# Fitting a nanobody to the helices of a universal stress protein

How can a binder cover greasy side chains while satisfying the charges beside them? That is the problem at this site on a nucleotide-binding universal stress UspA family protein from Rhodospirillales, where helices mix leucine, valine and methionine with arginine, glutamate and aspartate.

Target sequence: MPQDRVFLVVVDDSPEKAVALRYACLRVRKSGGRVALLRITEPPEMQEWAGIAALMQEERRQEAEQLLSALAAEVEEMTGALPLQLIREGDPVEEVLEVLAEDPRISILVLATATEGGPGPLTTALTGRHAGALRCPITLVPGGMTDAELDRVT

Starting nanobody: QVQLVESGGGLVQAGGSLRLSCAVSGRTSDINSIGWFRQAPGKEREFVAGILVLIGYTYVADSAKGRFTISRDNAKNSVYLQMDSLKPEDTALYYCAAKLRNSPGPSREPESYAYWGQGTQVTVSS

In silico complex, binder last:
Amino acid sequence: MPQDRVFLVVVDDSPEKAVALRYACLRVRKSGGRVALLRITEPPEMQEWAGIAALMQEERRQEAEQLLSALAAEVEEMTGALPLQLIREGDPVEEVLEVLAEDPRISILVLATATEGGPGPLTTALTGRHAGALRCPITLVPGGMTDAELDRVT
Amino acid sequence: QVQLVESGGGLVQAGGSLRLSCAVSGRTSDINSIGWFRQAPGKEREFVAGILVLIGYTYVADSAKGRFTISRDNAKNSVYLQMDSLKPEDTALYYCAAKLRNSPGPSREPESYAYWGQGTQVTVSS
Repeated sequence: MPQDRVFLVVVDDSPEKAVALRYACLRVRKSGGRVALLRITEPPEMQEWAGIAALMQEERRQEAEQLLSALAAEVEEMTGALPLQLIREGDPVEEVLEVLAEDPRISILVLATATEGGPGPLTTALTGRHAGALRCPITLVPGGMTDAELDRVT
Repeated sequence: QVQLVESGGGLVQAGGSLRLSCAVSGRTSDINSIGWFRQAPGKEREFVAGILVLIGYTYVADSAKGRFTISRDNAKNSVYLQMDSLKPEDTALYYCAAKLRNSPGPSREPESYAYWGQGTQVTVSS
């Protein structure tokens, strides 16, 4: 059995992604393994001219690469290892399920709850309608947890 | 390319509180972490606290645990050091510093930091 686990964190635009990242990094620092960062971009609208759609798609990919590179530096600072960096285009729920199916090294999906309102659409879908399609455990981290609280449970 | 300006220092009685601010400007996208360091007369500069700017994870020196809290206000591009239960031993010149993403090295070592403020004096009287 592999002794290294991969903790997948979905990097969206929500503020609570940082809590999921801190949780995953603390797990890796304390017990080994690796973080995987997944950024999912939305496809361009089909109504756009092909040239404009291609430019928008390239811009979205470059922004995702820059964001993941910056996060990767901070993940390496916390864990001592560079994370895996994955960029996908498509529906977030479908892409998460596909990544889990394609990479058997991924041991745990880490998500966080919002501090305002209910859980976001991805968390809702993966803990509800699509929960049966998950092939690995999901950890749901309350978005309001402090670093002291996270350190205690990791 | 990065400028750091500390403020909020002053004279306070032992047991009191003080909040330091670090205003960060320039090419902030290159910054990996912001740290607070202090230097007392006759001593070497020592790490106090630091924060990763995207993930938000914080590091606090053992001497400051339970008393000092570091935080960030993204809207103001500022990092704060809340200092509670101050002791005369906390008297020092306090600096904020920025560590860049392309600069390897431990976050607790001053040599890892590329940019420094000019410091703000904290004096804790008995």

Every structure and binding effect here is computed rather than measured. Numbering runs sequentially along each chain and follows no antibody scheme. Each candidate makes substitutions in the parent, the best nanobody so far, and is compared with it.

## CDR2 against the helices

Problem: Binder Leu52 rests on target Glu74, Glu77 and Met78. Binder Tyr57 lies against Arg22, Leu26, Arg29, Met78 and Asp147, hydrogen-bonding to Arg29. Is predicted binding worse or better with Leu52Asp + Tyr57Gln?

Solution: Far worse, and no reliable pose emerges. Aspartate is probably repelled by the glutamates, while glutamine lacks the ring's broad surface.

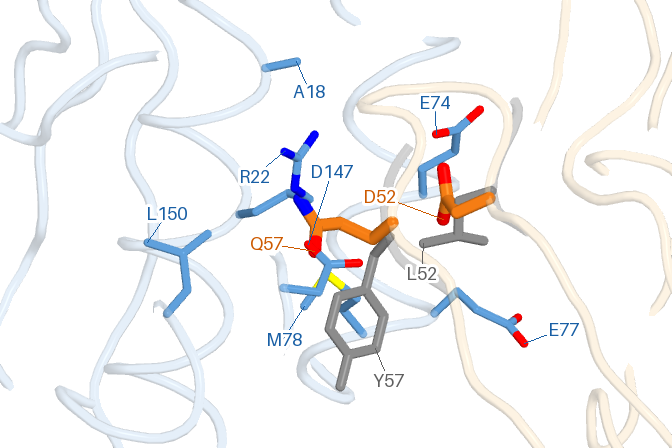
Leu52Asp + Tyr57Gln overlaid on the parent's pose, with old side chains gray, new ones orange, and target residues including Arg22, Glu74 and Met78 blue. Only one of the repeated predictions is pictured each time, with dashes for its possible hydrogen bonds; the text follows the consensus of the predictions, so the two can differ.

Problem: Binder Val53 and Ile55 hydrogen-bond through the backbone to target Glu74. Ile55 also has a backbone bond to Arg22 and touches Leu21, Arg22, Glu74 and Val75. Would Val53Ile + Ile55Leu hurt the binder's grip?

Solution: No, the predicted grip improves, and this becomes the parent. The backbone bonds persist, and Leu55 trades packing against Arg22 for Met78. It may fit the nonpolar patch better, but either substitution could supply the gain.

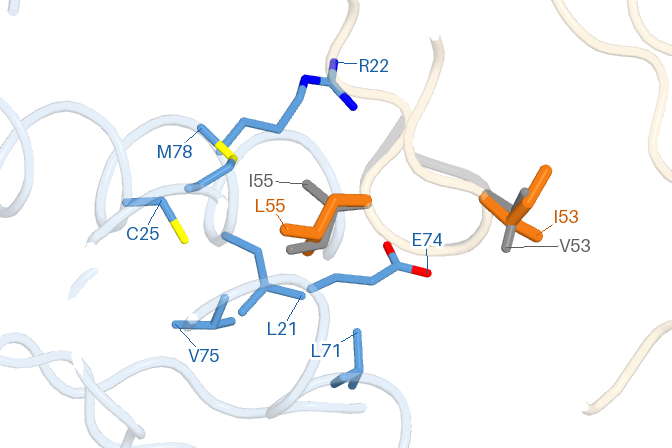
Val53Ile + Ile55Leu beside target Leu21, Arg22, Glu74, Val75 and Met78.

## Around target Glu77 and the nonpolar patch

Problem: Binder Leu52 touches target Glu74, Glu77 and Met78, while Ser107 in CDR3 hydrogen-bonds to Glu77. Should we expect Leu52Val + Ser107Gly to leave binding intact, or change it?

Solution: Change it, for the worse in the prediction. Val52 misses Met78, and Gly107 holds Glu77 only through the backbone. Binder Asn32 moves its hydrogen bond from Glu77 to the Glu74 backbone, and binder Leu55 shifts from Val75 to Leu71. The shorter side chains seem to lack reach.

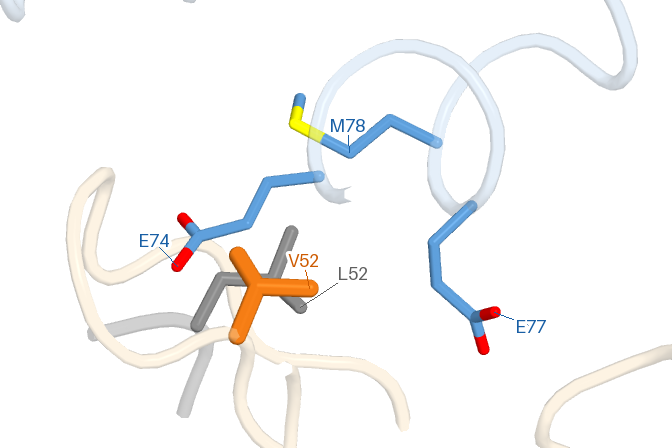
Leu52Val beside target Glu74, Glu77 and Met78.

Problem: Binder Leu55 nestles against target Leu21, Glu74, Val75 and Met78, while binder Thr58 only grazes Asp147. Is Leu55Tyr + Thr58Arg deleterious to binding?

Solution: Yes, it is predicted to be severely so, with no dependable pose. Tyrosine may be too bulky for leucine's place, though the arginine could also contribute.

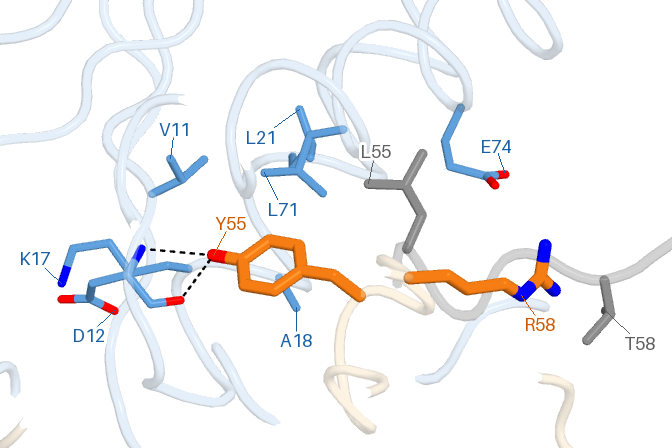
Leu55Tyr + Thr58Arg with target Ala18, Leu21, Leu71 and Glu74.

Problem: Binder Leu54 covers target Ala70, Leu71 and Glu74, next to binder Leu55 on Leu21, Glu74, Val75 and Met78. Is binding worse or better with Leu54Ile + Leu55Ile?

Solution: Neither; predicted binding is about the same, and the parent stays. The isoleucines keep the packing and backbone bonds, and Ile55 also leans on Arg22. Similar size and greasiness plausibly make the exchange tolerable.

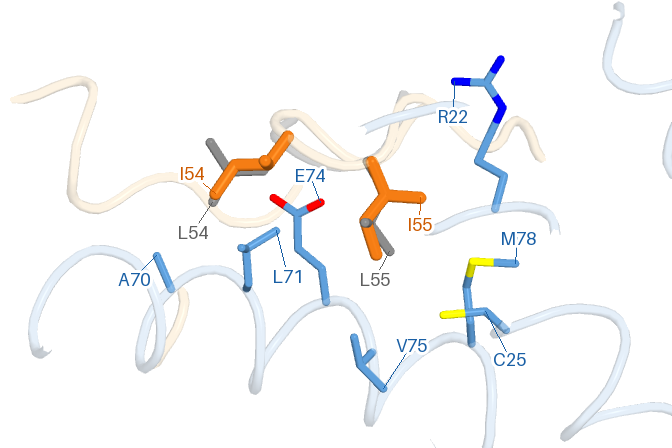
Leu54Ile + Leu55Ile beside target Arg22, Ala70, Leu71, Glu74 and Val75.

Problem: Binder Tyr59 lightly brushes target Arg29, Glu77 and Met78, and binder Ser107 hydrogen-bonds to Glu77. Would Tyr59Lys + Ser107Asn hurt the binder's grip?

Solution: Yes, it is expected to weaken binding. Asn107 bonds to and rests on Glu77, but binder Asn32 loses its bond there. Lys59 brings positive charge near Arg29, so repulsion is a likely contributor.

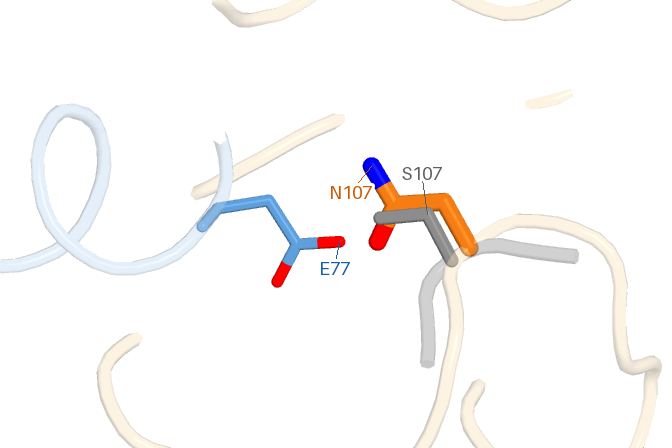
Ser107Asn beside target Glu77.

## CDR1 and the loops around target Glu74

Problem: Binder Asn32 hydrogen-bonds to target Glu77, and binder Leu55 sits against Leu21, Glu74, Val75 and Met78. Should we expect Asn32His + Leu55Trp to preserve binding, or change it?

Solution: Change it, greatly for the worse in the model, which finds no convincing pose. Tryptophan may overfill the space at position 55, as suspected for tyrosine.

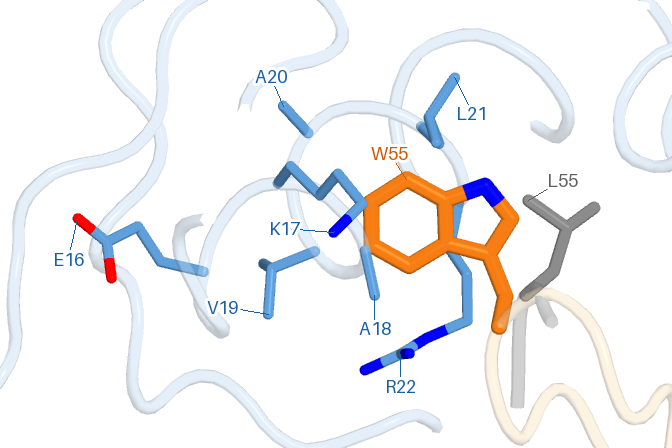
Leu55Trp overlaid on the parent's pose near target Ala18, Leu21 and Arg22.

Problem: Binder Asn32 bonds to target Glu77, and binder Ile53 makes a backbone hydrogen bond to Glu74. Is Asn32His + Ile53Met deleterious to binding?

Solution: No; it is predicted to be advantageous and becomes the parent. His32 gives up the Glu77 bond to lie against Ala73 and Glu74, Met53 keeps the backbone bond, and binder Tyr57 loses touch with Leu26. The histidine's packing may help, though its share cannot be separated from methionine's. Its presence here also points to tryptophan as the previous candidate's trouble.

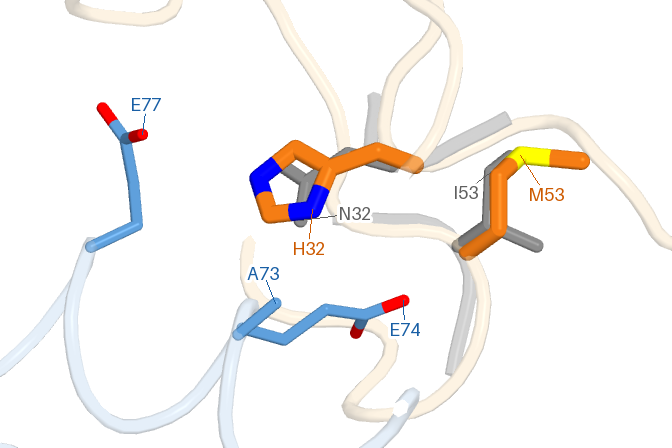
Asn32His + Ile53Met beside target Ala73, Glu74 and Glu77.

Problem: Binder Leu55 now contacts target Leu21, Glu74 and Val75. Binder Arg101 touches Ala70 and forms a salt bridge with Glu74. Is binding worse or better with Leu55Tyr + Arg101Phe?

Solution: Far worse, by prediction, and the pose is uncertain. Phenylalanine cannot form the salt bridge, and a ring at position 55 again may crowd the site.

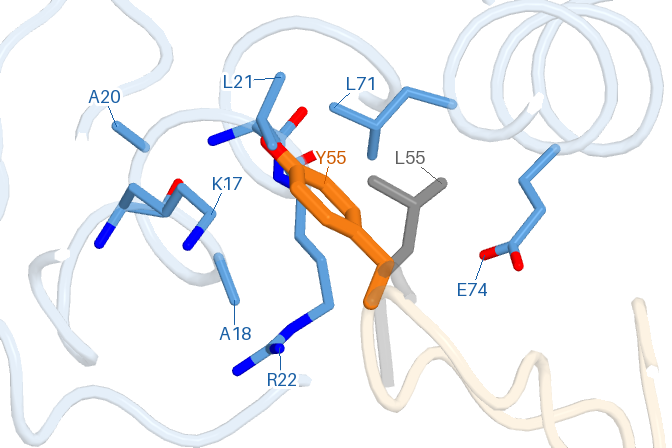
Leu55Tyr overlaid on the parent's pose near target Leu21, Arg22 and Glu74.

## The arginine side of the site and its neighbors

Problem: Binder Tyr57 lies against target Arg22, Met78 and Asp147 and hydrogen-bonds to Arg29; binder Thr58 skims Asp147. Would Tyr57Ile + Thr58Tyr hurt the binder's grip?

Solution: Yes, modelled binding weakens sharply. Ile57 retains only Arg22 and Met78, and Tyr58 hardly reaches Asp147. Binder Leu55 gains contact with Cys25, but binder Lys99 loses its salt bridge to Glu77. A tyrosine one position along apparently cannot replace the one that reaches Arg29.

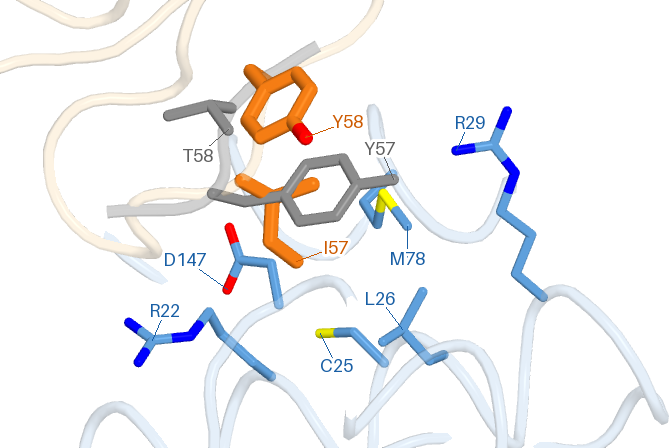
Tyr57Ile + Thr58Tyr beside target Arg22, Arg29, Met78 and Asp147.

Problem: Binder His32 rests on target Ala73 and Glu74, while binder Tyr57 bonds to Arg29 and touches Arg22, Met78 and Asp147. Should we expect His32Ala + Tyr57Phe to leave binding intact, or change it?

Solution: Change it, with a large predicted loss. Ala32 scarcely meets Glu74. Phe57 contacts Arg22, Cys25, Leu26 and Met78 but has no hydroxyl for Arg29, and the binder's Lys99 bridge disappears. The ring's nonpolar contacts seem unable to offset these combined losses.

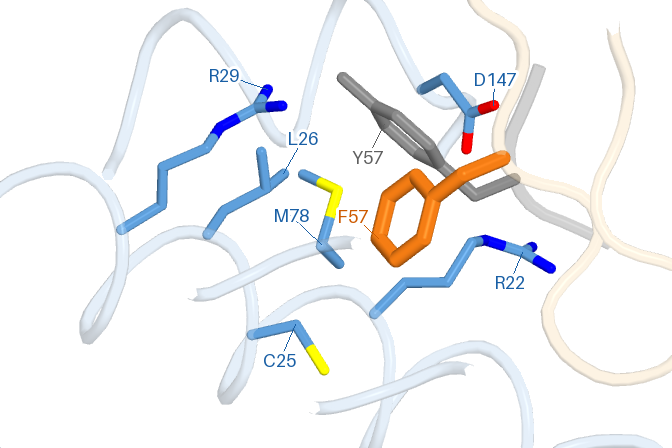
Tyr57Phe beside target Arg22, Cys25, Leu26, Arg29 and Met78.

## CDR2 across the middle of the site

Problem: Binder Leu52 touches target Glu74. Binder Leu54 covers Ala70, Leu71 and Glu74, with a backbone bond to Glu74. Is Leu52Phe + Leu54Asn deleterious to binding?

Solution: Yes, strongly deleterious in the prediction, leaving no trustworthy pose. Phenylalanine may crowd the helix, while polar asparagine is probably a poor cover for Ala70 and Leu71.

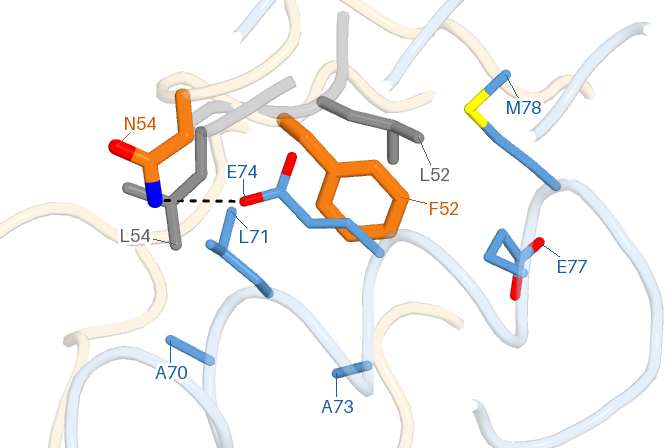
Leu52Phe + Leu54Asn with target Ala70, Leu71, Glu74 and Met78.

Problem: Binder Leu54 lies on target Ala70, Leu71 and Glu74, and binder Tyr57 spans Arg22, Arg29, Met78 and Asp147. Is binding worse or better with Leu54Phe + Tyr57Glu?

Solution: Computed binding is far worse. Glu57 forms salt bridges with Arg22 and Arg29 and touches Met78, while Phe54 keeps its backbone bond but packs only against Leu71. The binder loses Met53's backbone bond to Glu74, along with Lys99's bridge and Ser107's backbone bond to Glu77. New charge pairs apparently do not repay disruption along the acidic helix.

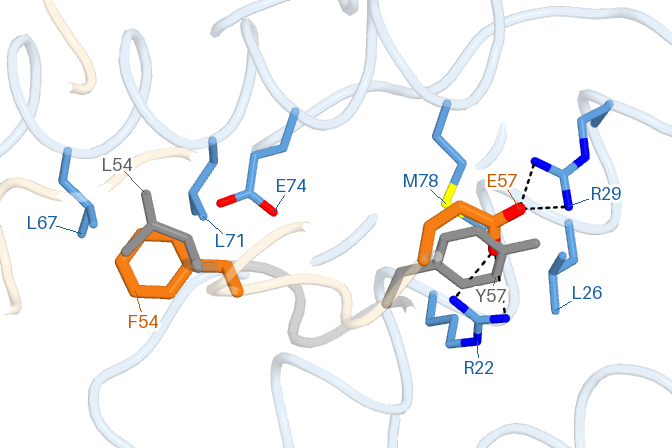
Leu54Phe + Tyr57Glu beside target Arg22, Arg29, Leu71 and Glu74.

Problem: Binder Leu52 and Leu54 both touch target Glu74; Leu54 also bonds to it through the backbone and covers Ala70 and Leu71. Would Leu52Val + Leu54Pro hurt the binder's grip?

Solution: Yes, the expected grip is much weaker, with no settled pose. Proline lacks the backbone NH that can bond to glutamate and may distort the loop; valine also shortens position 52.

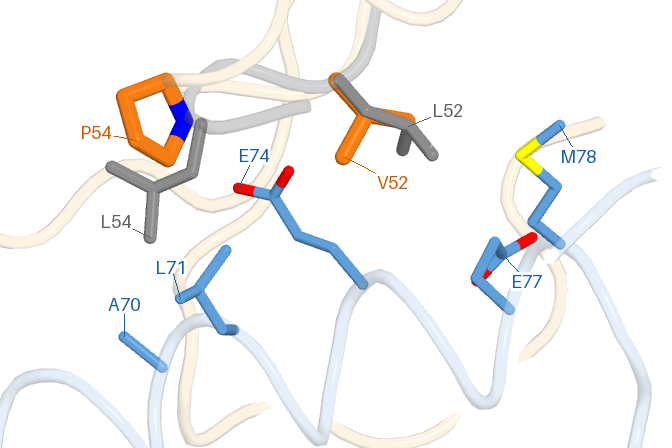
Leu52Val + Leu54Pro overlaid on the parent's pose near target Ala70, Leu71 and Glu74.

Problem: Binder Leu52 meets target Glu74. Binder Leu55 contacts Leu21, Glu74 and Val75, with backbone bonds to Arg22 and Glu74. Should we expect Leu52Ile + Leu55Gly to preserve binding, or change it?

Solution: Change it, much for the worse by prediction, and no pose is credible. Glycine probably leaves the nonpolar patch uncovered and loosens the loop, though isoleucine's part is unresolved.

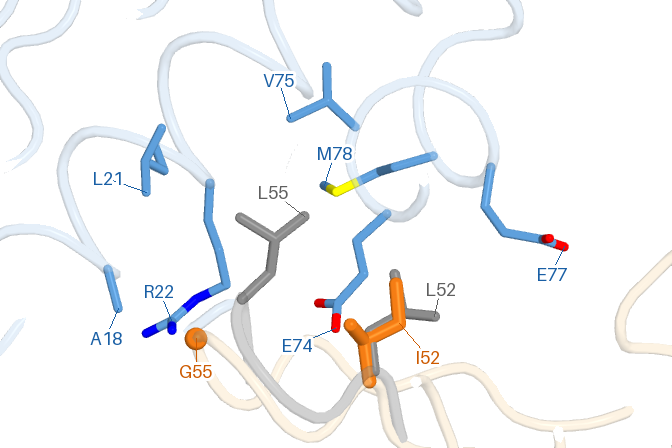
Leu52Ile + Leu55Gly overlaid on the parent's pose near target Leu21, Arg22, Glu74 and Val75.

## CDR3 and the target's glutamates

Problem: Binder His32 rests against target Ala73 and Glu74, and binder Ser107 holds Glu77 through backbone and side-chain hydrogen bonds. Is His32Ser + Ser107Trp deleterious to binding?

Solution: Yes, the modelled loss is large. Ser32 only brushes Glu74, and Trp107 keeps just the backbone bond. Lost packing and the missing hydroxyl at position 107 may both matter.

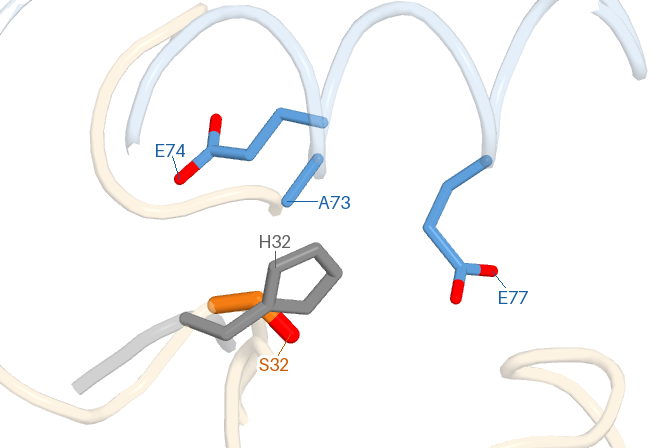
His32Ser beside target Ala73, Glu74 and Glu77.

Problem: Binder Arg101 touches target Ala70 and pairs with Glu74, while binder Ser107 bonds to Glu77. Is binding worse or better with Arg101Tyr + Ser107Lys?

Solution: Far worse in the prediction, without a reliable pose. Net charge is preserved, which suggests that the placement and size of these side chains matter.

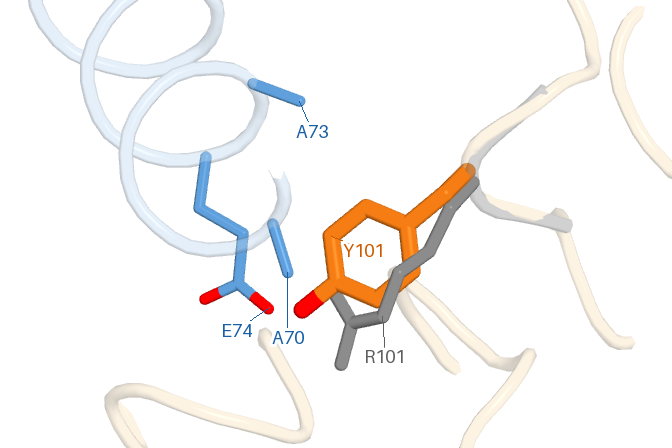
Arg101Tyr overlaid on the parent's pose near target Ala70, Ala73 and Glu74.

## The whole interface

The best design comes from Val53Ile + Ile55Leu followed by Asn32His + Ile53Met, a net change of Asn32His + Val53Met + Ile55Leu. It is predicted to bind far better than the start, with a confidently modelled interface.

Final nanobody: QVQLVESGGGLVQAGGSLRLSCAVSGRTSDIHSIGWFRQAPGKEREFVAGILMLLGYTYVADSAKGRFTISRDNAKNSVYLQMDSLKPEDTALYYCAAKLRNSPGPSREPESYAYWGQGTQVTVSS

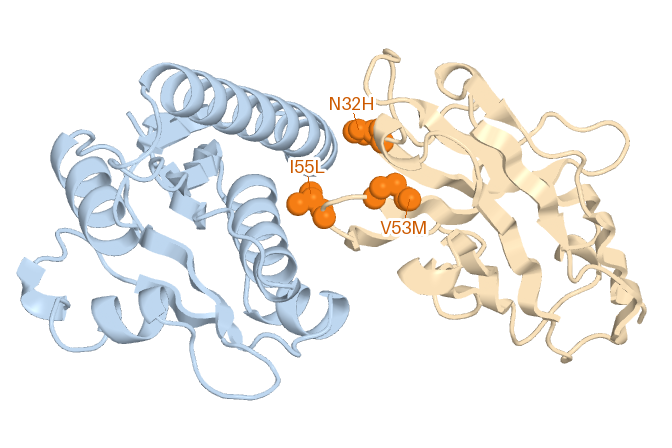
The final complex, with the target pale blue, the binder pale orange, and side chains that differ from the start as orange spheres.

The predictions favor a CDR2 whose backbone at positions 53 to 55 hydrogen-bonds to target Glu74. They favor leucine at binder position 52 and medium aliphatic side chains at 54 and 55, where paired isoleucines do about as well as leucines. Binder Tyr57 combines packing with a hydrogen bond to target Arg29, and His32 and Met53 are favored as a pair. In CDR3, Arg101 balances target Glu74, while Lys99 and the small, polar Ser107 engage target Glu77.

Because the substitutions come in pairs, individual blame remains an inference. With that caution, the predictions favor avoiding aromatic rings or glycine at 55; proline, asparagine or phenylalanine at 54; acid at 52; very small residues at 32; positive charge near target Arg29; and replacements for the binder's Leu52, Tyr57, Arg101 or Ser107.